The target is a DUF6508 domain-containing protein from Rhodococcus.

Target sequence: MVTVRDDAPFQAVLDAMTPRDWEELRKLLQRIDDHGAPFAPRPESSTVSDAADARAYPMGGPIVDEAMTFLYDREFIVPFDWPAWDGKAAVEQGDLEAIGSGTAEDCLRYLTVIGRADRLMTGFIVSAFDRRLVQTALHRLLEIMGGDR

Starting nanobody, numbered sequentially along its chain: QVQLQESGGGLVQPGSSLRLSCAASGFTFSDYIMHWVRQAPGKGPEWVSIILPKRGGQNYATSVKGRFSISRDNPSKTLYLQMNSLRPEDSAVYYCARAFPKYQFGYLGNLLSYYRGQGTQVTVSS

Here is the predicted structure of the unmutated complex.
């Protein structure tokens, strides 16, 4: 019986990242942290009038859209059987310690769960940013890939 | 229907190079992760390499890393494996494989459930 190595597709994604890509991610993540929650457009703002209008912004505004575009463009959202992956519980439960202590490949798995789950639950991505799930996975990934110990 | 046709195998001496090709049809080749897998006589199948569809990110089994190079040409729907410094232990039937998603989100699992061709024989004789 042959199995694909569980990490191989994630390792391929990481190997394709250039130093410029990592620096762009680092700067983007700093901007996300500076923005802070909430990432959904404010309901009281003149640009968002009610819950239906908030639902019309499924990506949570410009900073969330920019972040997700980066992740998709660098292929961080990797096809794998995430519903069967036990590690998805950390995303479902918002377990930031589990997410923040994973391998680089697990960071990509967490990001993939978040991105794929949005197809089933509209607004899941915005909630993930509000709960710091995305930021925690990205911070961990940068810690590992930045050459620090 | 999904079709994959491997070619480029042959009988070569140790230290030689070969370039395998895989012609794909029946699916949007440029959307799919592609793999090379090999199987020696009397042994189980062994994963060799992976290549991602957009940015061409790639990885290899440790037994071939540094000697083999995977590539793809999305316009011609063709996958390649450049094999350098071939050794007798590289002798096998080589298959290209496309992941068969079990869910709408895709799944990388047992390669025996992947779409693959009939293979091309590589024999490194010493």
């Amino acid at each position: 019986m042959v199995t694909v190595r569980d990490d191989a597709p994630f390792q391929a994604v990481l190997d394709a990242m250039t130093p410029r890509d990592w620096e762009e991610l680092r700067k983007l993540l700093q901007r996300i942290d500076d923005h802070g929650a909430p990432f959904a457009p404010r309901p009281e703002s003149s640009t968002v009038s009610d819950a239906a209008d908030a639902r019309a912004y499924p990506m949570g505004g410009p900073i969330v859209d920019e972040a997700m575009t980066f992740l998709y463009d660098r292929e961080f959202i990797v096809p794998f059987d995430w519903p069967a992956w036990d590690g998805k519980a950390a995303v479902e439960q918002g377990d930031l310690e589990a997410i923040g202590s994973g391998t680089a490949e697990d960071c990509l798995r967490y990001l993939t769960v978040i991105g794929r789950a949005d197809r089933l639950m509209t607004g899941f991505i915005v909630s993930a940013f509000d709960r710091r799930l995305v930021q925690t996975a990205l911070h961990r990934l940068l810690e590992i890939m930045g050459g620090d110990r | 229907q999904v079709q994959l046709q491997e070619s480029g195998g042959g009988l070569v001496q140790p230290g030689s190079s070969l370039r395998l090709s895989c012609a794909a049809s029946g699916f949007t080749f440029s959307d799919y992760i592609m793999h090379w897998v090999r199987q020696a006589p009397g042994k189980g199948p062994e994963w060799v390499s992976i290549i991602l569809p957009k940015r061409g990110g790639q990885n290899y089994a440790t037994s071939v890393k540094g000697r083999f190079s995977i590539s793809r040409d999305n316009p011609s729907k063709t996958l390649y494996l450049q094999m350098n410094s071939l050794r007798p232990e590289d002798s096998a039937v080589y298959y290209c494989a496309r992941a068969f998603p079990k869910y709408q989100f895709g799944y990388l699992g047992n390669l025996l459930s992947y779409y693959r061709g009939q293979g091309t024989q590589v024999t490194v004789s010493s």

All structures and binding outcomes here are computed predictions, not assay measurements.

## Variant 1: N110S

N110S shortens a polar side chain in the binder's CDR3. The starting design, the first incumbent, cannot be placed reliably on the target, so its contacts are unknown. The change gives a compromised predicted affinity. The variant cannot be placed either, leaving the loss unexplained.

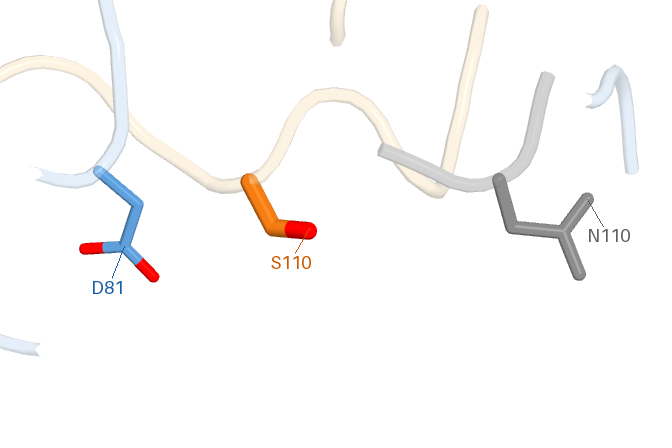
N110S with target Asp81, showing the old side chain in gray, the new in orange and the target in blue. Only one of the repeated predictions is pictured each time, with dashes for its possible hydrogen bonds; the description keeps to bonds found in a majority of the models.

## Variant 2: R55Y, G109A

R55Y trades a positive charge in CDR2 for an aromatic ring, and G109A adds a methyl group in CDR3. Neither original residue has known contacts. The variant shows a predicted affinity loss, with no dependable structure to explain it.

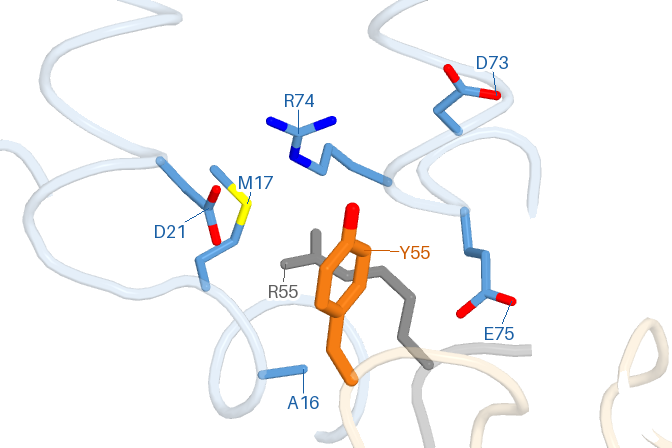
R55Y with target Ala16, Asp21, Arg74 and Glu75.

## Variant 3: L52W

L52W enlarges a hydrophobic CDR2 residue whose partners are undefined. Introducing it decreases predicted affinity. The binding geometry remains uncertain, so the cause is open.

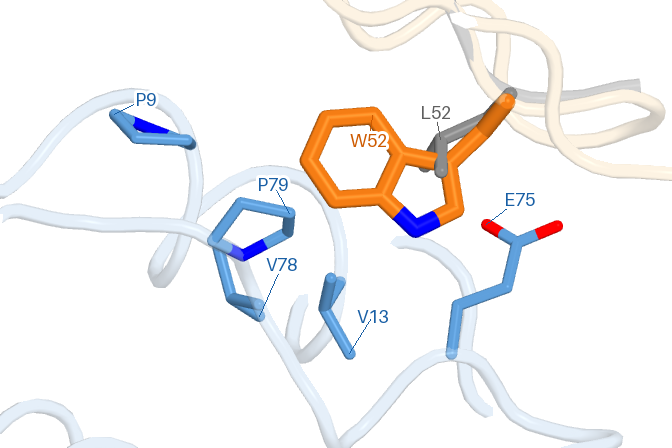
L52W with target Pro9, Val13, Glu75 and Pro79.

## Variant 4: Q58N, L111M

Q58N shortens a CDR2 amide, and L111M places a flexible, unbranched side chain in CDR3, both at positions without established contacts. Given these changes, the binder is predicted to bind worse. No trustworthy interface emerges to suggest why.

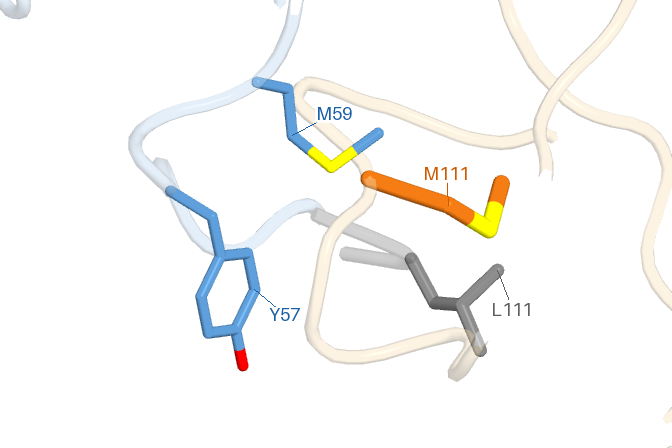
L111M with target Tyr57 and Met59.

## Variant 5: P53L, N59R

In CDR2, still unplaced on the target, P53L removes a backbone constraint and N59R adds a positive charge. Modelled binding is weaker than in the incumbent, and the contacts again go unresolved.

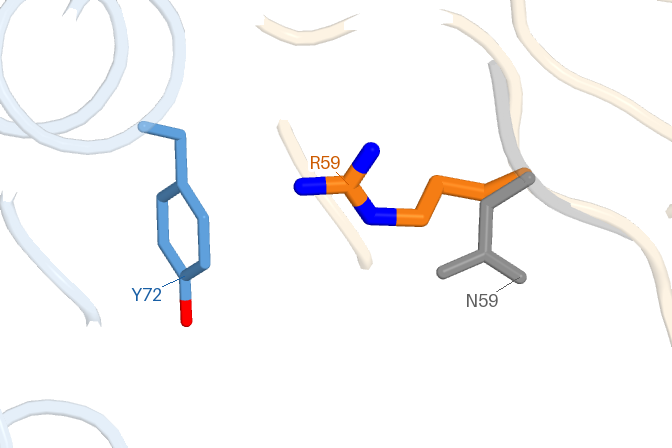
N59R with target Tyr72.

## Variant 6: Q58A, F105P, G106T

Q58A trims a CDR2 side chain, while F105P and G106T restrict the CDR3 backbone. The original residues have no assignable partners. Together, the changes give a greatly improved predicted affinity, and this variant becomes the incumbent.

The complex is now well defined. Binder Pro105 rests against target Pro9 and Pro79. Binder Thr106 grazes target Thr3 through Asp6 and Pro9, and binder Ala58 brushes target Ala12 and Asp15. A stiffer CDR3 may fit this surface better, but no change can be credited alone.

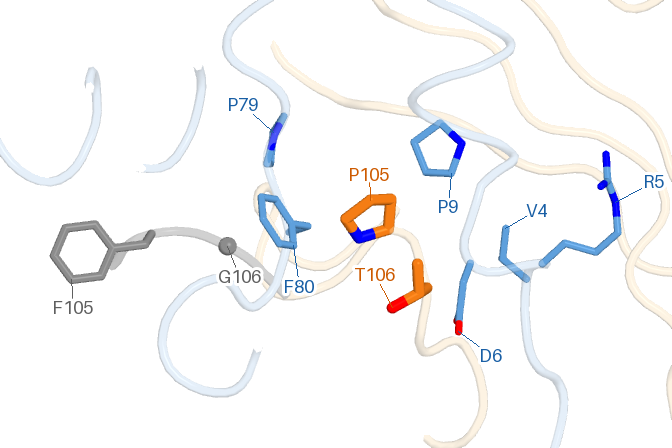
F105P and G106T with target Val4, Arg5, Pro9 and Pro79.

## Variant 7: L52D, G57K

L52D and G57K put charges into CDR2. Binder Leu52 lies against target Ala12, Val13 and Glu75, while binder Gly57 skims target Ala12, Asp15 and Ala16. The result is a large predicted affinity loss, with no reliable placement. Aspartate may suit a nonpolar patch beside a glutamate poorly, and lysine may crowd the target helix.

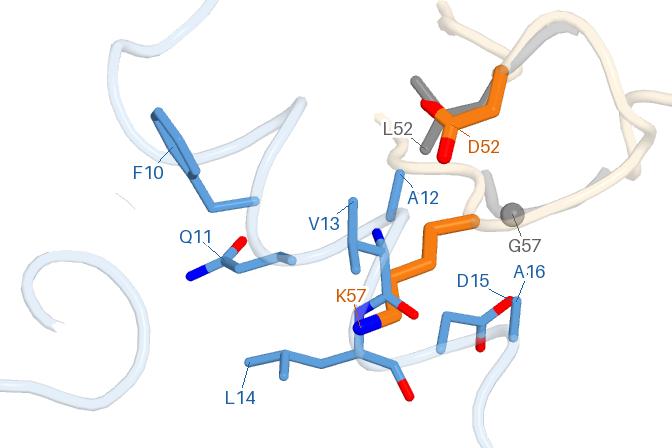
L52D and G57K with target Ala12, Val13, Asp15 and Ala16.

## Variant 8: I33D, G57N, L112F

I33D alters a CDR1 contact with target Pro79, G57N adds an amide beside the target helix, and L112F enlarges a CDR3 residue touching target Val2. Introducing them sharply decreases predicted affinity and leaves the interface undefined. Burial of a charge or crowding could be responsible.

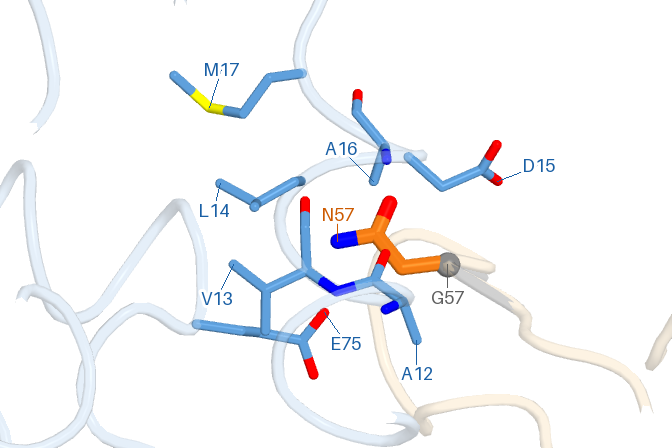
G57N with target Ala12, Asp15, Ala16 and Glu75.

## Variant 9: L112G, Y114W

In CDR3, L112G removes a side chain that meets target Val2, and Y114W enlarges one with no lasting target contact. With both changes, the binder is expected to bind better, and the pair is carried forward.

Binder Trp114 now covers target Val2, binder Gly112 makes no persistent contact, and binder Ile33 loses its contact with target Pro79. The broad indole may shield the valine better than leucine does, although the changes are not tested separately.

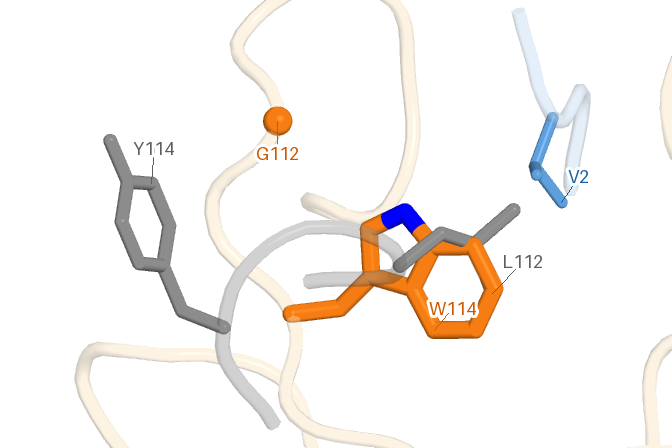
L112G and Y114W with target Val2.

## Variant 10: K54S, G109I

K54S shortens a CDR2 lysine that leans on target Glu75 and hydrogen-bonds to it through the backbone. G109I adds bulk where the binder lightly meets target Met1 and Val2. Computed binding is far weaker than in the incumbent, and the arrangement becomes uncertain. Lost packing or obstruction of the target's N-terminus could account for this.

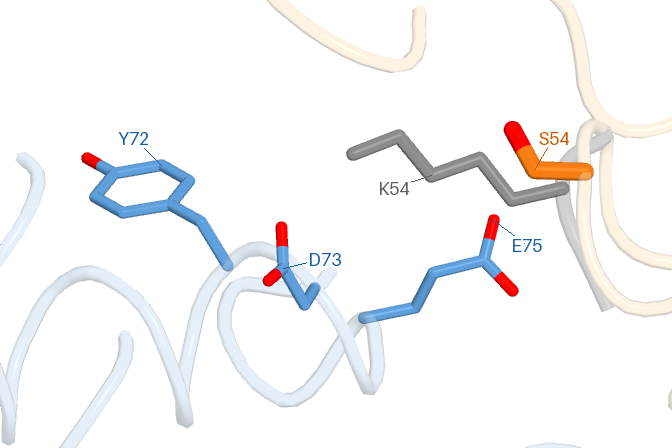
K54S with target Tyr72, Asp73 and Glu75.

## Variant 11: L52V, R55F, N59Q

L52V, R55F and N59Q all fall in CDR2. Binder Leu52 contacts target Ala12, Val13 and Glu75. Binder Arg55 forms a salt bridge with target Asp21, hydrogen-bonds to the target's Ala16 backbone and to Glu75, and lies against the like-charged target Arg74. Binder Asn59 hydrogen-bonds to target Arg5 and Gln11 and touches Ala8.

These changes give a severely compromised predicted affinity and no settled complex. Phenylalanine cannot keep the salt bridge, a plausible cause, though the other changes may contribute.

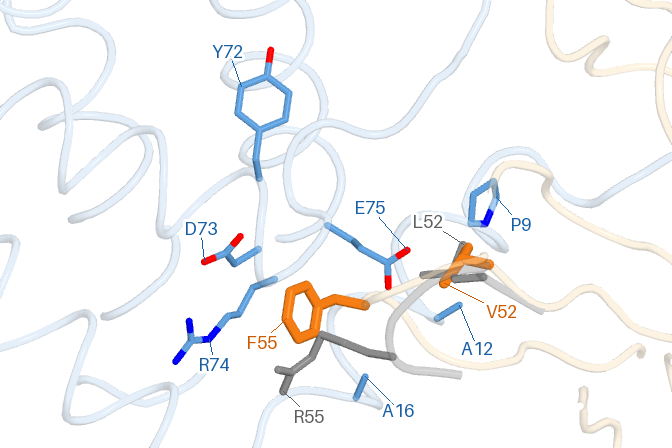
R55F and L52V with target Ala12, Ala16, Arg74 and Glu75.

## Variant 12: A58W, G109Y

A58W and G109Y replace small binder residues with aromatics. The alanine brushes target Ala12 and Asp15, and the glycine target Met1 and Val2. A large predicted affinity loss follows, and new contacts cannot be assigned. One or both sites probably lack room for a ring.

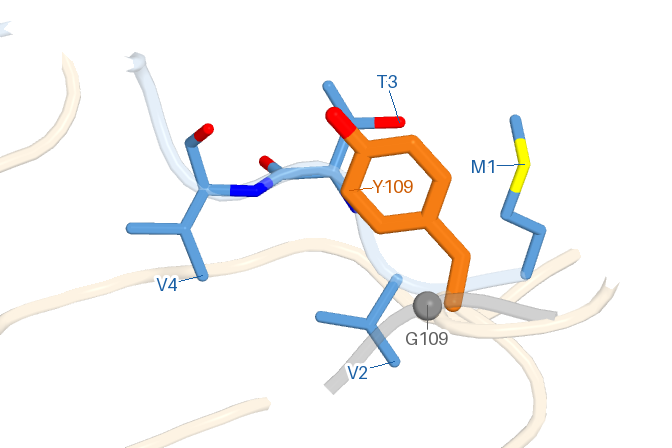
G109Y with target Met1, Val2, Thr3 and Val4.

## Variant 13: G57A

G57A adds a methyl group where CDR2 grazes target Ala12 and Ala16. Introducing it decreases predicted affinity.

Binder Ala57 and Asn59 now press against target Ala12, but binder Leu52 exchanges target Ala12 and Val13 for Pro9. Binder Arg55 also loses its hydrogen bond to the target's Ala16 backbone. Even a methyl group appears to shift the loop on the helix.

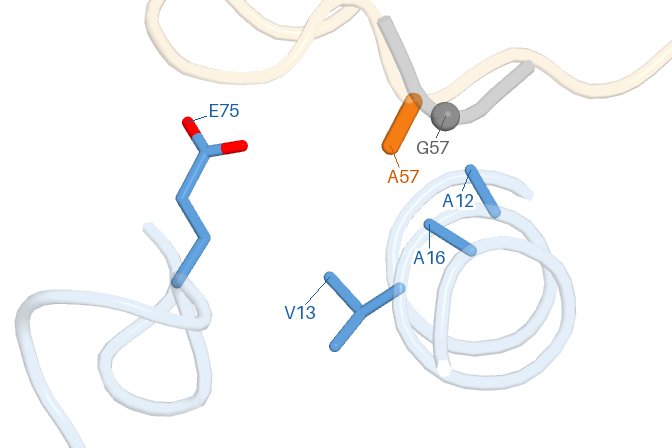
G57A with target Ala12, Val13, Ala16 and Glu75.

## Variant 14: L52I, N110D

L52I moves the branch point of the side chain facing target Ala12, Val13 and Glu75. N110D charges a residue in glancing contact with target Met1. Given both, the binder is predicted to bind far worse. Its position is no longer dependable; side-chain shape or the new charge may be the cause.

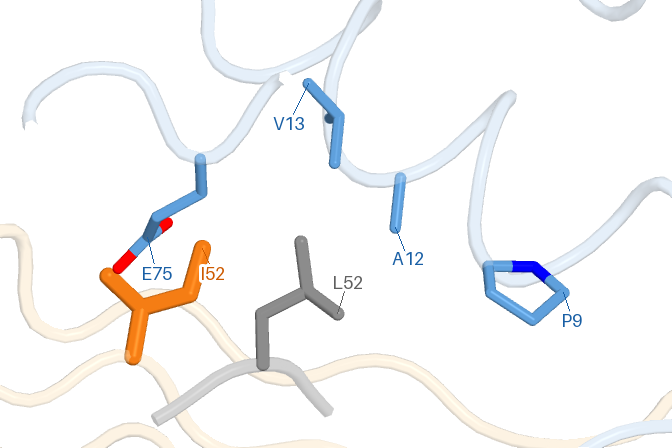
L52I with target Pro9, Ala12, Val13 and Glu75.

## Variant 15: P101D

P101D substitutes aspartate for a CDR3 proline that has no sustained target contact. Modelled binding is far stronger than in the incumbent, which this variant replaces.

Binder Asp101 also lacks a steady partner on the target, so contacts do not explain the gain. An indirect effect on loop shape or overall charge is possible.

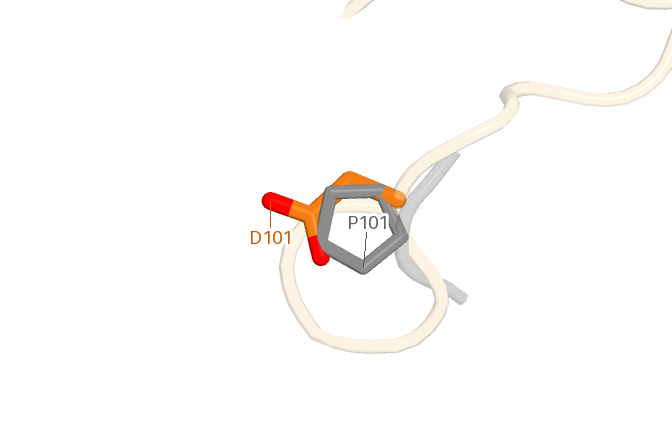
P101D, with no target residue near enough to draw.

## Variant 16: G57A with Asp101

G57A is now applied to the new incumbent, whose Gly57 skims target Ala12, Asp15 and Ala16. It gives a compromised predicted affinity.

Binder Ala57 and Asn59 again meet target Ala12, and binder Leu52 again leaves target Ala12 and Val13 for Pro9. Here, binder Ala58 loses its backbone hydrogen bond to target Asp15. The repeated shift suggests a tight fit at this position.

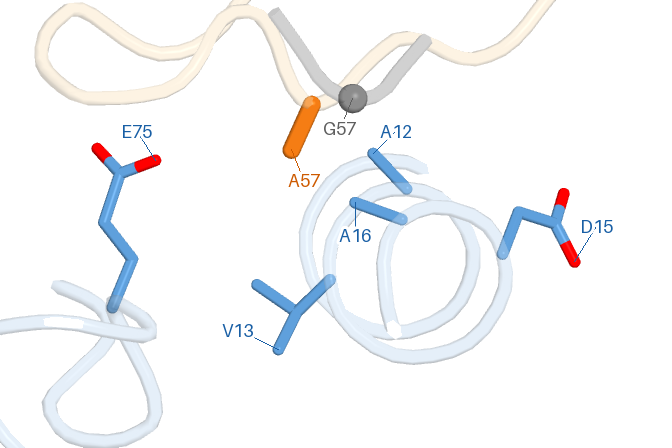
G57A with target Ala12, Val13, Asp15 and Ala16.

## Variant 17: G57V

G57V puts a branched side chain at the same approach to target Ala12, Asp15 and Ala16. The variant shows a large predicted affinity loss and cannot be placed with confidence. A greater penalty for valine than for alanine is consistent with crowding.

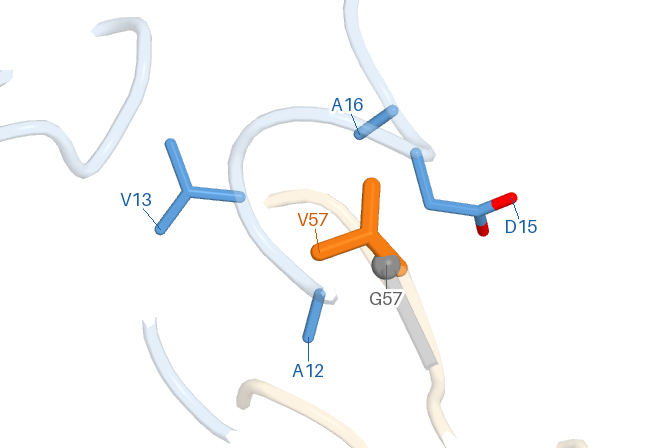
G57V with target Ala12, Val13, Asp15 and Ala16.

## What the predictions favor

Variant 15 ranks best overall, with a confidently modelled interface and far stronger predicted binding than the start. It carries Q58A, P101D, F105P, G106T, L112G and Y114W.

Final sequence: QVQLQESGGGLVQPGSSLRLSCAASGFTFSDYIMHWVRQAPGKGPEWVSIILPKRGGANYATSVKGRFSISRDNPSKTLYLQMNSLRPEDSAVYYCARAFDKYQPTYLGNLGSWYRGQGTQVTVSS

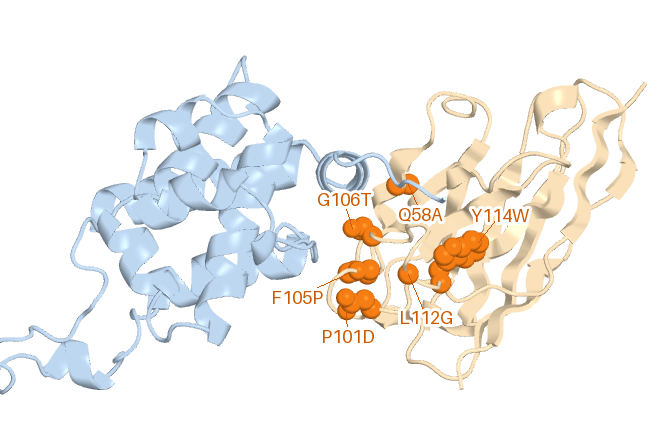
The final complex, with the target in pale blue, the binder in pale orange and side chains differing from the start as orange spheres.

The predictions favor nonpolar cover for the target's N-terminus. Binder Val37, Pro45, Leu108 and Trp114 surround target Val2, while binder His35, Trp47 and Leu108 meet target Val4. Compact CDR3 residues suit the target's prolines, with binder Pro105 on target Pro79 and binder Thr106 on target Pro9. Away from direct contact, aspartate is preferred to proline at binder position 101.

In CDR2, the favored design keeps leucine at 52 against target Ala12 and Val13. Binder Lys54 and Arg55 supply positive charges for target Asp73 and Asp21, respectively, and binder Asn59 offers an amide to target Arg5 and Gln11.

The clearest thing to avoid is a side chain at binder position 57. Glycine also appears preferable at binder position 109, whose backbone hydrogen-bonds to that of target Val2. Bulk at binder positions 58 or 109, replacement of Leu52 and loss of the CDR2 positive charges all accompany weaker predicted binding, although mostly in variants that combine several changes.